Designing a nanobody against a putative adenine-specific methylase

The target, a putative adenine-specific methylase: MSVHFSSKTDNWYTPQYIIDDVCEAYGLGWFELDACASKENAKADIFYTKEDNGLTKNWSAYDSVWCNPPYGREIGKWIKKAYEESLKGAWVCMLIPSRTDTKWWHDYVMKGDITFIKGRIKFGGSKNSAPFPSALVVFDKNKMENN

The starting nanobody, numbered sequentially rather than by an antibody scheme: QVQLVESGGGLVQAGGSLRLSCAASGRTFSIGAMGWFRQAQGKEREFVATIYWRSGRTYYTNSVKGRFTISRDDATNTVYLQMNSLKPEDTAIYYCAAALRGSFFGYDDRSRYVYWGQGTQVTVSS

Folding the sequences together gives this model.
């Protein structure tokens, strides 16, 4: 039985230490844009909410983009969007479930720089650790072209 | 290799204060976070506080929030733990610890901290 979760929950807030770890690993001071946020949990000063709909926005106007997308049926659209924006020059880091058996994993995630997170993340607002393993993927045009 | 040297421990009355210091030397450019763990007699080493190097963001275990403050001096690669309103429950050996960049463990996960000092005793008398 596969583990399912609703993209409707407000309890999947990214813990700040994940952001801190990515910034340390990649030499960033901060993220310029959070492409999929709520006002309460945005990880950048500039952010798109569910009402803004980050899928319709231009992310390549920003040097660094964070995206913790909804984990439901639409996740593939978010991953494709992040990849496409990176080809236009955005540096995009996504936090996603490690669903390596999916088409979007093979079509897009495999083109990025993947880090598998040890253990299960306790997302903000949740009492328990996530019932799924997580990965970070970085889409960076310069590294994808040079490789 | 990173070497960590703690100082500032001692005996203090309940309600008192101490300031611990930890100086890092060696390949310090590889450090992503530095912090403190403590081990009371007969117990496991537990997380106290940490500070991320680039962001300066701090994290604390709940029992010390509002009483302890972690800070750093970038120029000397030194981390400080200001401990106020000390309680007998704070009695422990305090260990300085450093985590490398690119480690994606939780900030309080002992496994992310690969360099450790020798420890400094803090004793809080009632």
């Amino acid at each position: 039985m596969s583990v399912h979760f609703s993209s409707k929950t407000d309890n999947w807030y990214t813990p700040q230490y994940i952001i801190d770890d990515v910034c340390e690993a990649y030499g960033l001071g901060w993220f310029e844009l959070d492409a999929c946020a709520s006002k309460e949990n945005a990880k950048a000063d500039i952010f798109y909410t569910k009402e803004d709909n980050g899928l319709t926005k231009n992310w390549s106007a920003y040097d660094s983009v964070w995206c913790n997308p909804p984990y439901g049926r639409e996740i593939g659209k978010w991953i494709k969007k992040a990849y496409e924006e990176s080809l236009k020059g955005a540096w995009v880091c996504m936090l996603i479930p490690s669903r390596t058996d999916t088409k979007w994993w093979h079509d897009y995630v495999m083109k990025g720089d993947i880090t598998f997170i040890k253990g299960r993340i306790k997302f903000g607002g949740s009492k328990n650790s996530a019932p799924f393993p997580s990965a970070l993927v970085v889409f960076d045009k310069n590294k994808m072209e040079n490789n | 290799q990173v070497q960590l040297v703690e100082s500032g421990g001692g005996l203090v009355q309940a309600g008192g204060s101490l300031r611990l210091s930890c100086a890092a030397s060696g390949r310090t450019f590889s450090i992503g976070a530095m912090g403190w763990f403590r081990q009371a007699q007969g117990k496991e080493r537990e997380f106290v506080a940490t500070i991320y190097w680039r962001s300066g963001r701090t994290y604390y275990t709940n029992s010390v929030k509002g009483r302890f403050t972690i800070s750093r001096d970038d120029a000397t690669n030194t981390v400080y733990l200001q401990m106020n309103s000390l309680k007998p429950e704070d009695t422990a050996i305090y260990y300085c610890a450093a985590a490398l960049r690119g480690s994606f463990f939780g900030y309080d996960d002992r496994s992310r901290y690969v360099y450790w000092g020798q420890g400094t005793q803090v004793t809080v008398s009632s």

All structures and binding changes described here are computed predictions, not experimental observations.

1. Q: With the starting nanobody as the parent, what does Y52->R/Y59->D/Y107->F do? A: The mutant comes out behind in the prediction. In the parent's CDR2, Y52 hydrogen-bonds to target D21, and Y59 to target D20 and the backbone of Y17. In CDR3, Y107 rests against target Y17. The mutant cannot be placed reliably, so no single swap can be blamed, though an aspartate near target D20 would plausibly be repelled.

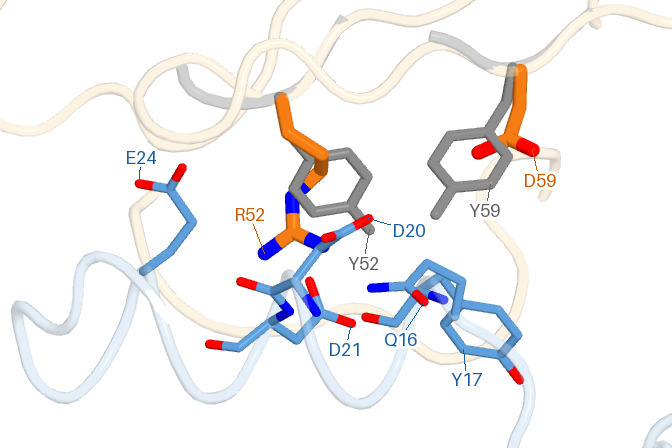
Y52->R/Y59->D laid onto the parent's pose near target Q16, Y17, D20, D21 and E24, with old side chains gray, new ones orange and target residues blue. Here and below, any dashes link polar atoms that lie close in one sampled model; some don't hold up in repeat predictions, and the text doesn't count them.

2. Q: What happens with F105->G/G106->Q, at neighboring CDR3 positions? A: The pair is predicted to improve binding, and this mutant becomes the parent. Binder F105 lay against target K118, whereas the glycine hydrogen-bonds through its backbone to target D21. Binder G106 only grazed target Y17, but the glutamine both packs against it and hydrogen-bonds to it. Polar contacts may suit this stretch of the loop better than the lost ring did.

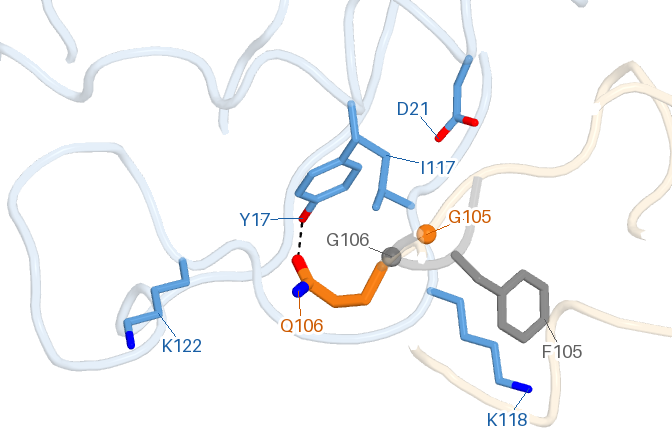
F105->G/G106->Q with target Y17, D21, I117, K118 and K122.

3. Q: How does W53->G/S111->E, spanning CDR2 and CDR3, compare? A: It comes out ahead in the prediction, and both swaps are carried forward. Binder position 53 bonds to target E24 through its backbone, which glycine can still do. Binder S111 had a hydrogen bond to target K118, while E111 finds no lasting partner here. Meanwhile binder R54 gains contact with target C23, and binder S55 a hydrogen bond to target D20. Removing the bulky ring may let CDR2 settle closer, though neither swap is tested alone.

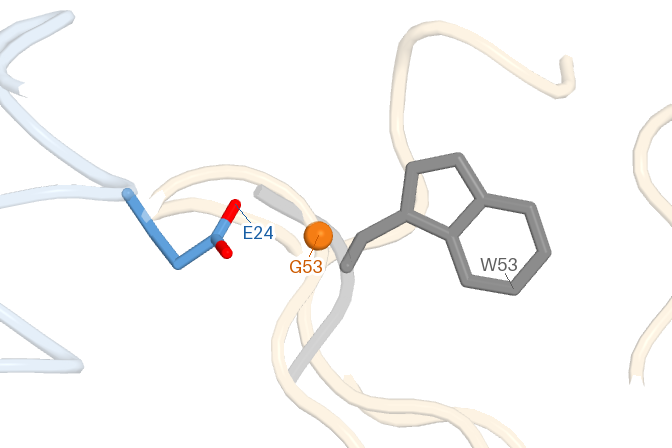
W53->G beside target E24.

4. Q: What follows from Y52->K/R101->N/F104->T? A: Predicted binding is severely impaired, and the parent stays. Binder Y52 lay across target D20, D21 and E24. In CDR3, R101 formed a salt bridge with target E24, and F104 nestled among target D21, V22, A25, T115 and L136. Threonine would probably cover that partly hydrophobic patch poorly, but with three swaps and no trustworthy model of the complex, the cause stays open.

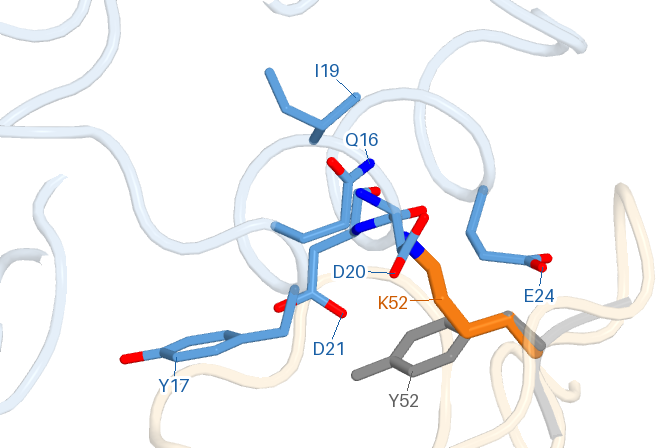
Y52->K superimposed on the parent's pose, with target residues including Y17, D20, D21 and E24.

5. Q: Where does S55->N/G105->F/Q106->G land? A: Far behind the parent in the prediction. Binder N55 keeps the serine's hydrogen bond to target D20 but not its packing. The CDR3 swaps restore the starting residues, giving up hydrogen bonds to target D21 and Y17 for ring contact with target K118. Binder R54 also loses its contact with target C23 and a bond to the target E24 backbone. A new salt bridge from binder E111 to target K118 apparently cannot make up for these losses.

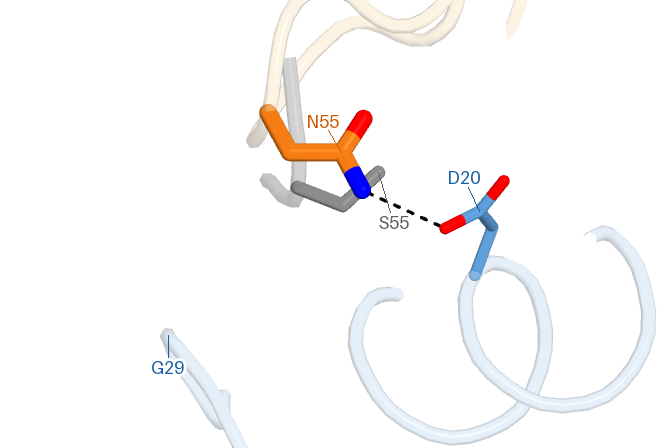
S55->N with target D20 and G29.

6. Q: And F29->S/G53->V, in CDR1 and CDR2? A: These swaps are predicted to impair binding. Binder position 29 has no stable contact with the target either way, and V53 retains the backbone bond to target E24. Binder E111 gains a salt bridge to target K118, but binder R54 lets go of target C23, and binder S55 loses its hydrogen bond to target D20. Both contacts arrived with G53, which suggests that the loop prefers glycine to valine or tryptophan, although F29->S may also contribute.

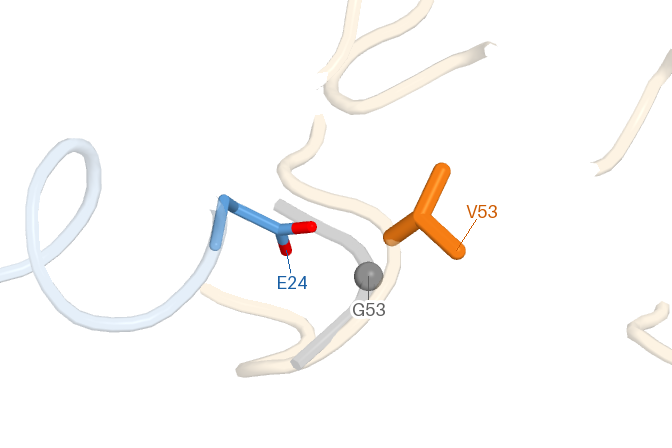
G53->V next to target E24.

7. Q: What does the single swap Y52->W do? A: It puts the mutant far behind in the prediction. The parent's Y52 touches target D20, D21 and E24 and hydrogen-bonds to D21, while the tryptophan version has no dependable docked position. Tryptophan is larger and holds its hydrogen-bond donor elsewhere, so it may fit poorly among this parent's surrounding side chains.

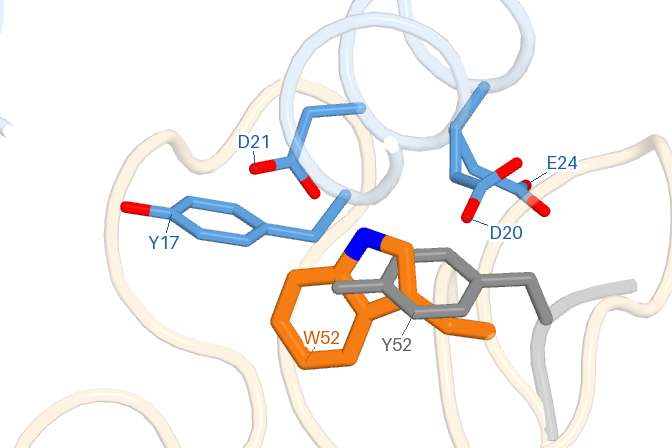
Y52->W overlaid on the parent's pose near target Y17, D20, D21 and E24.

8. Q: How does CDR2 respond to Y52->D/Y59->P? A: Binding is predicted to be greatly impaired. The two binder tyrosines supplied packing and hydrogen bonds along target Y17, D20 and D21, and no reliable arrangement emerges without them. Aspartate would bring negative charge to an acidic helix, while proline removes an aromatic ring and constrains the backbone. Either could be responsible.

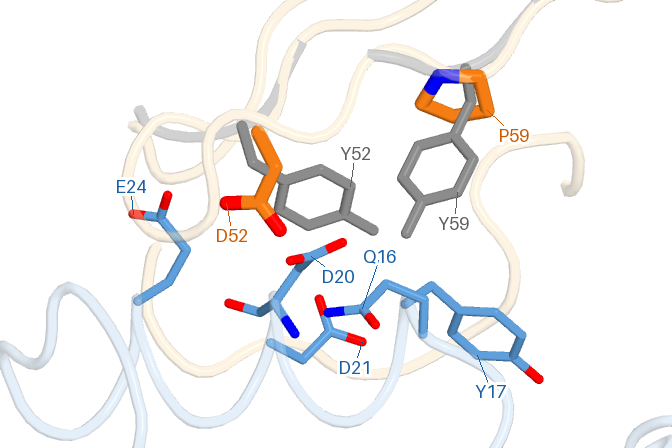
Y52->D/Y59->P placed on the parent's pose, with target Q16, Y17, D20, D21 and E24.

9. Q: What about Y52->W/R57->S/R101->K? A: This mutant comes out ahead in the prediction and becomes the parent. The nanobody shifts on the target, and its W52 lies against target Y17 and D21, keeping the hydrogen bond to D21. Binder S57 and K101 still touch target Q16 and E24 respectively, but lack the arginines' salt bridges to target D20 and E24. Binder G53 and R54 lose their backbone bonds to target E24, and R54 leaves target C23. In exchange, binder S55 reaches target Q16, and binder Q106 meets target G119 and bonds to the target K118 backbone. Since Y52->W alone fell far behind, its companions matter, perhaps because the smaller residues allow a position that accommodates the ring.

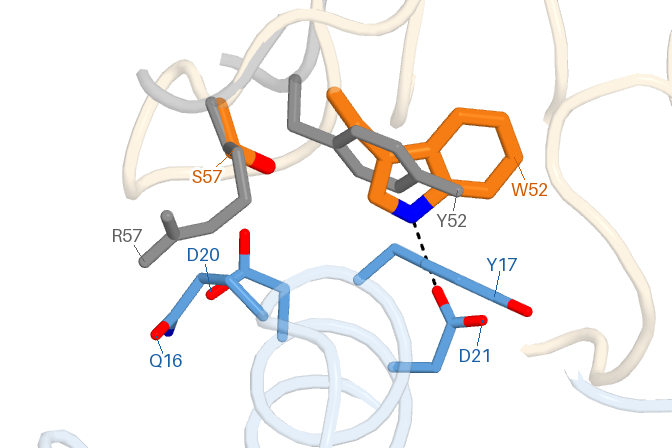
Y52->W/R57->S, with the old binder laid onto the new pose beside target Q16, Y17, D20 and D21.

10. Q: What is the effect of S57->T/D108->G? A: The prediction places it far behind the new parent. Binder S57 sat against target Q16, and D108 in CDR3 formed a salt bridge with target K122. The mutant's placement is uncertain. Losing the charge pair could explain the result, as could a looser loop or crowding from threonine's extra methyl group.

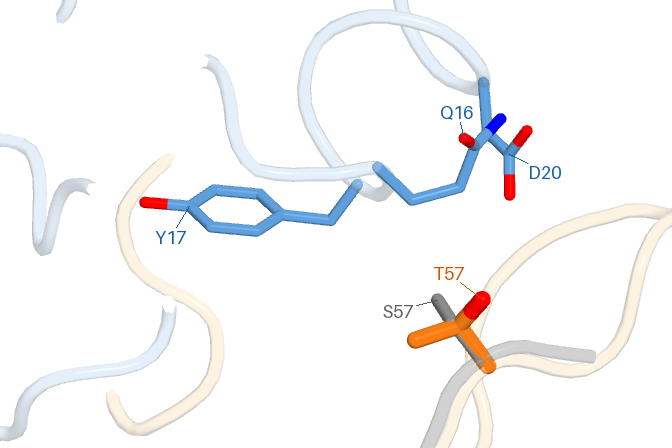
S57->T set onto the parent's pose near target Q16, Y17 and D20.

11. Q: How does S103->R fare in CDR3? A: It is predicted to impair binding severely. Binder S103 only brushes target D21, yet the mutant yields no convincing complex, so lost contacts do not explain the outcome. One possibility is that a long, charged side chain disturbs the loop that presents the neighboring binder F104.

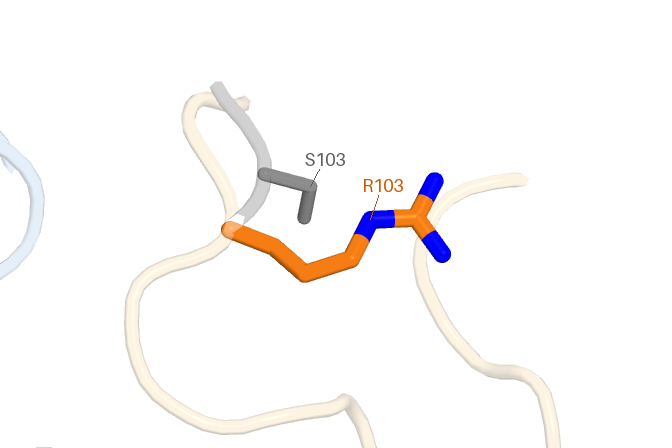
S103->R on the parent's pose, with no target residue near enough to draw.

12. Q: What comes of S57->R/G102->R/Q106->M? A: The mutant falls far behind in the prediction. In the parent, S57 touches target Q16, G102 skims target E24, and Q106 hydrogen-bonds to target Y17 and the K118 backbone. Methionine's side chain cannot reproduce those bonds, and two arginines add considerable bulk where small residues stood. Both explanations are inferences, because the mutant has no well-defined binding position.

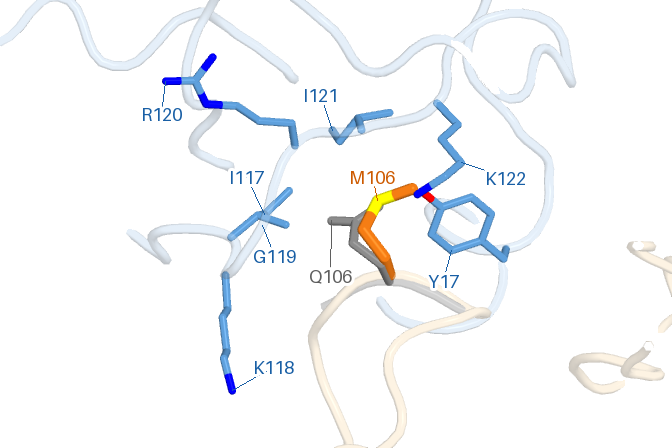
Q106->M overlaid on the parent's pose, with target Y17 and the stretch from I117 to K122.

13. Q: What does the CDR3 charge reversal R110->E do? A: Predicted binding improves, and the swap joins the parent. Neither residue at binder position 110 holds a steady contact with the target, so the effect appears indirect. Binder W52 moves its packing from target D21 to D20, and binder R54 gains packing against target D20 and C23. A more negative loop might suit target K118 and K122, but the contacts do not establish that.

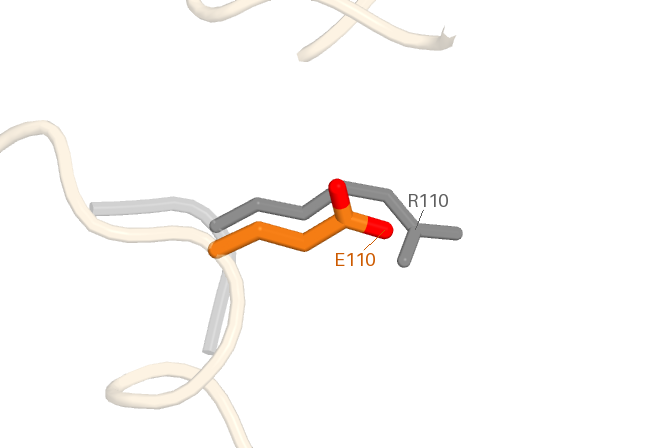
R110->E, with no target residue within drawing distance.

14. Q: How does S57->K compare with the parent? A: It comes out far behind in the prediction. The binder's small serine fitted against target Q16, whereas the lysine mutant cannot be docked with confidence. Arginine was accommodated here before the nanobody shifted, so the likely lesson is that a long, positive side chain does not suit the present arrangement.

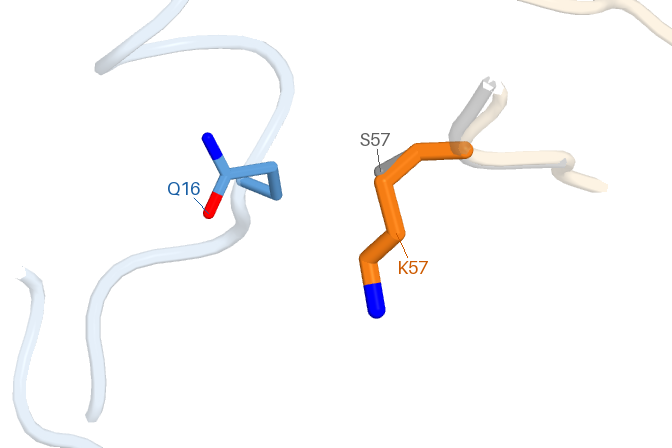
S57->K laid onto the parent's pose beside target Q16.

15. Q: What happens with Y59->L/Y107->W/D108->E? A: Together the swaps greatly impair predicted binding. Binder Y59 and Y107 both lean on target Y17, with Y59 also bonding to its backbone, and binder D108 pairs with target K122. No secure placement is found for the mutant. Leucine lacks the hydroxyl, and the other swaps keep their chemical class but grow, so exact shape and reach may matter here.

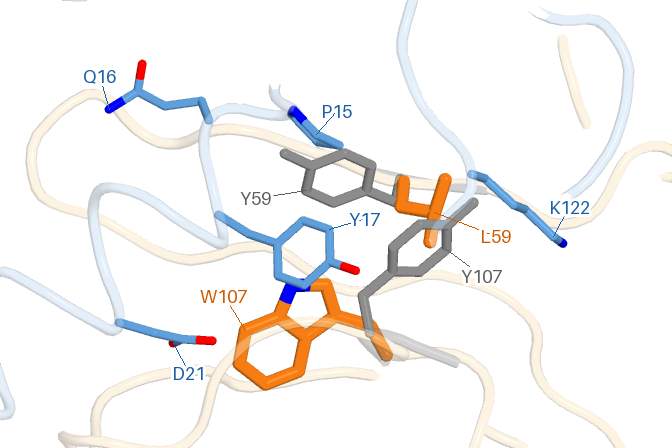
Y59->L/Y107->W on the parent's pose, with target P15, Q16, Y17, D21 and K122.

16. Q: Where does W52->Y/K101->R leave the design? A: Behind in the prediction, so the parent is kept. The nanobody shifts again. Its R101 regains the salt bridge to target E24, and its G53 and R54 recover backbone bonds to that residue. However, binder Y52 touches only target D20, without the tryptophan's contact with target Y17 or bond to D21. Binder R54 loses its packing on target D20 and its bond to the target G29 backbone, and binder S55 leaves target Q16. The firmer hold on target E24 seems not to repay these losses.

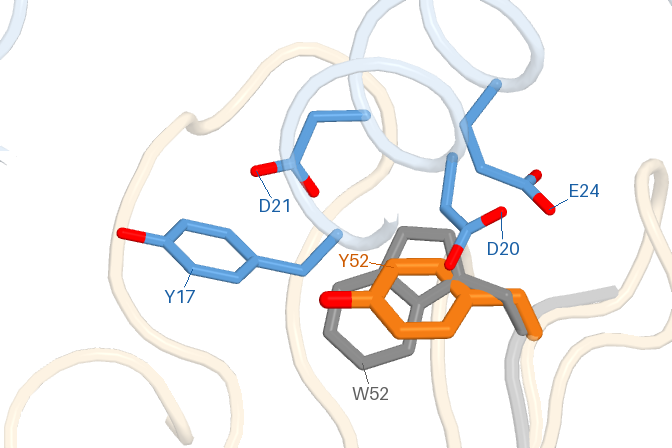
W52->Y, with the old binder superimposed on the new pose near target Y17, D20, D21 and E24.

The best design overall is mutant 13, which carries Y52->W/W53->G/R57->S/R101->K/F105->G/G106->Q/R110->E/S111->E. It comes out far ahead of the start in the prediction, with a confidently modelled interface.

Its sequence: QVQLVESGGGLVQAGGSLRLSCAASGRTFSIGAMGWFRQAQGKEREFVATIWGRSGSTYYTNSVKGRFTISRDDATNTVYLQMNSLKPEDTAIYYCAAALKGSFGQYDDEERYVYWGQGTQVTVSS

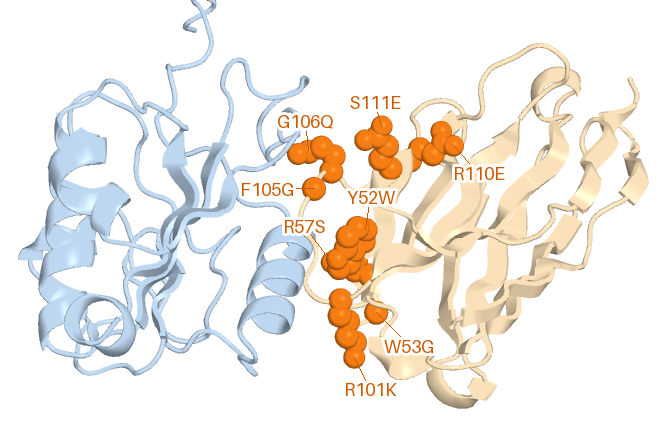
The whole final complex, with the target pale blue, the binder pale orange and side chains that differ from the start as orange spheres.

What, then, does this target want from a binder? Along the target helix from Q16 to A25, the predictions favor aromatic packing combined with hydrogen bonds. Binder W52, Y59 and Y107 gather around target Y17, and binder F104 covers the patch around target V22, A25 and L136. Binder R54 and R112 offer positive charge to target D20 and D21, while binder S55 hydrogen-bonds to target D20 and binder K101 rests on target E24. At the target's basic loop, they favor polar and acidic partners: binder Q106 bonds to the backbone of target K118, binder D109 and E111 pair with its side chain, and binder D108 pairs with target K122.

The predictions also favor small residues at binder positions 53, 57, 103 and 105, with tryptophan at 52 coming out ahead only alongside S57 and K101. In the shifted arrangement, single swaps argue against lysine at 57 and arginine at 103. Combined swaps argue, less directly, against charge at 52 and against giving up binder Y59, F104, Q106 or D108.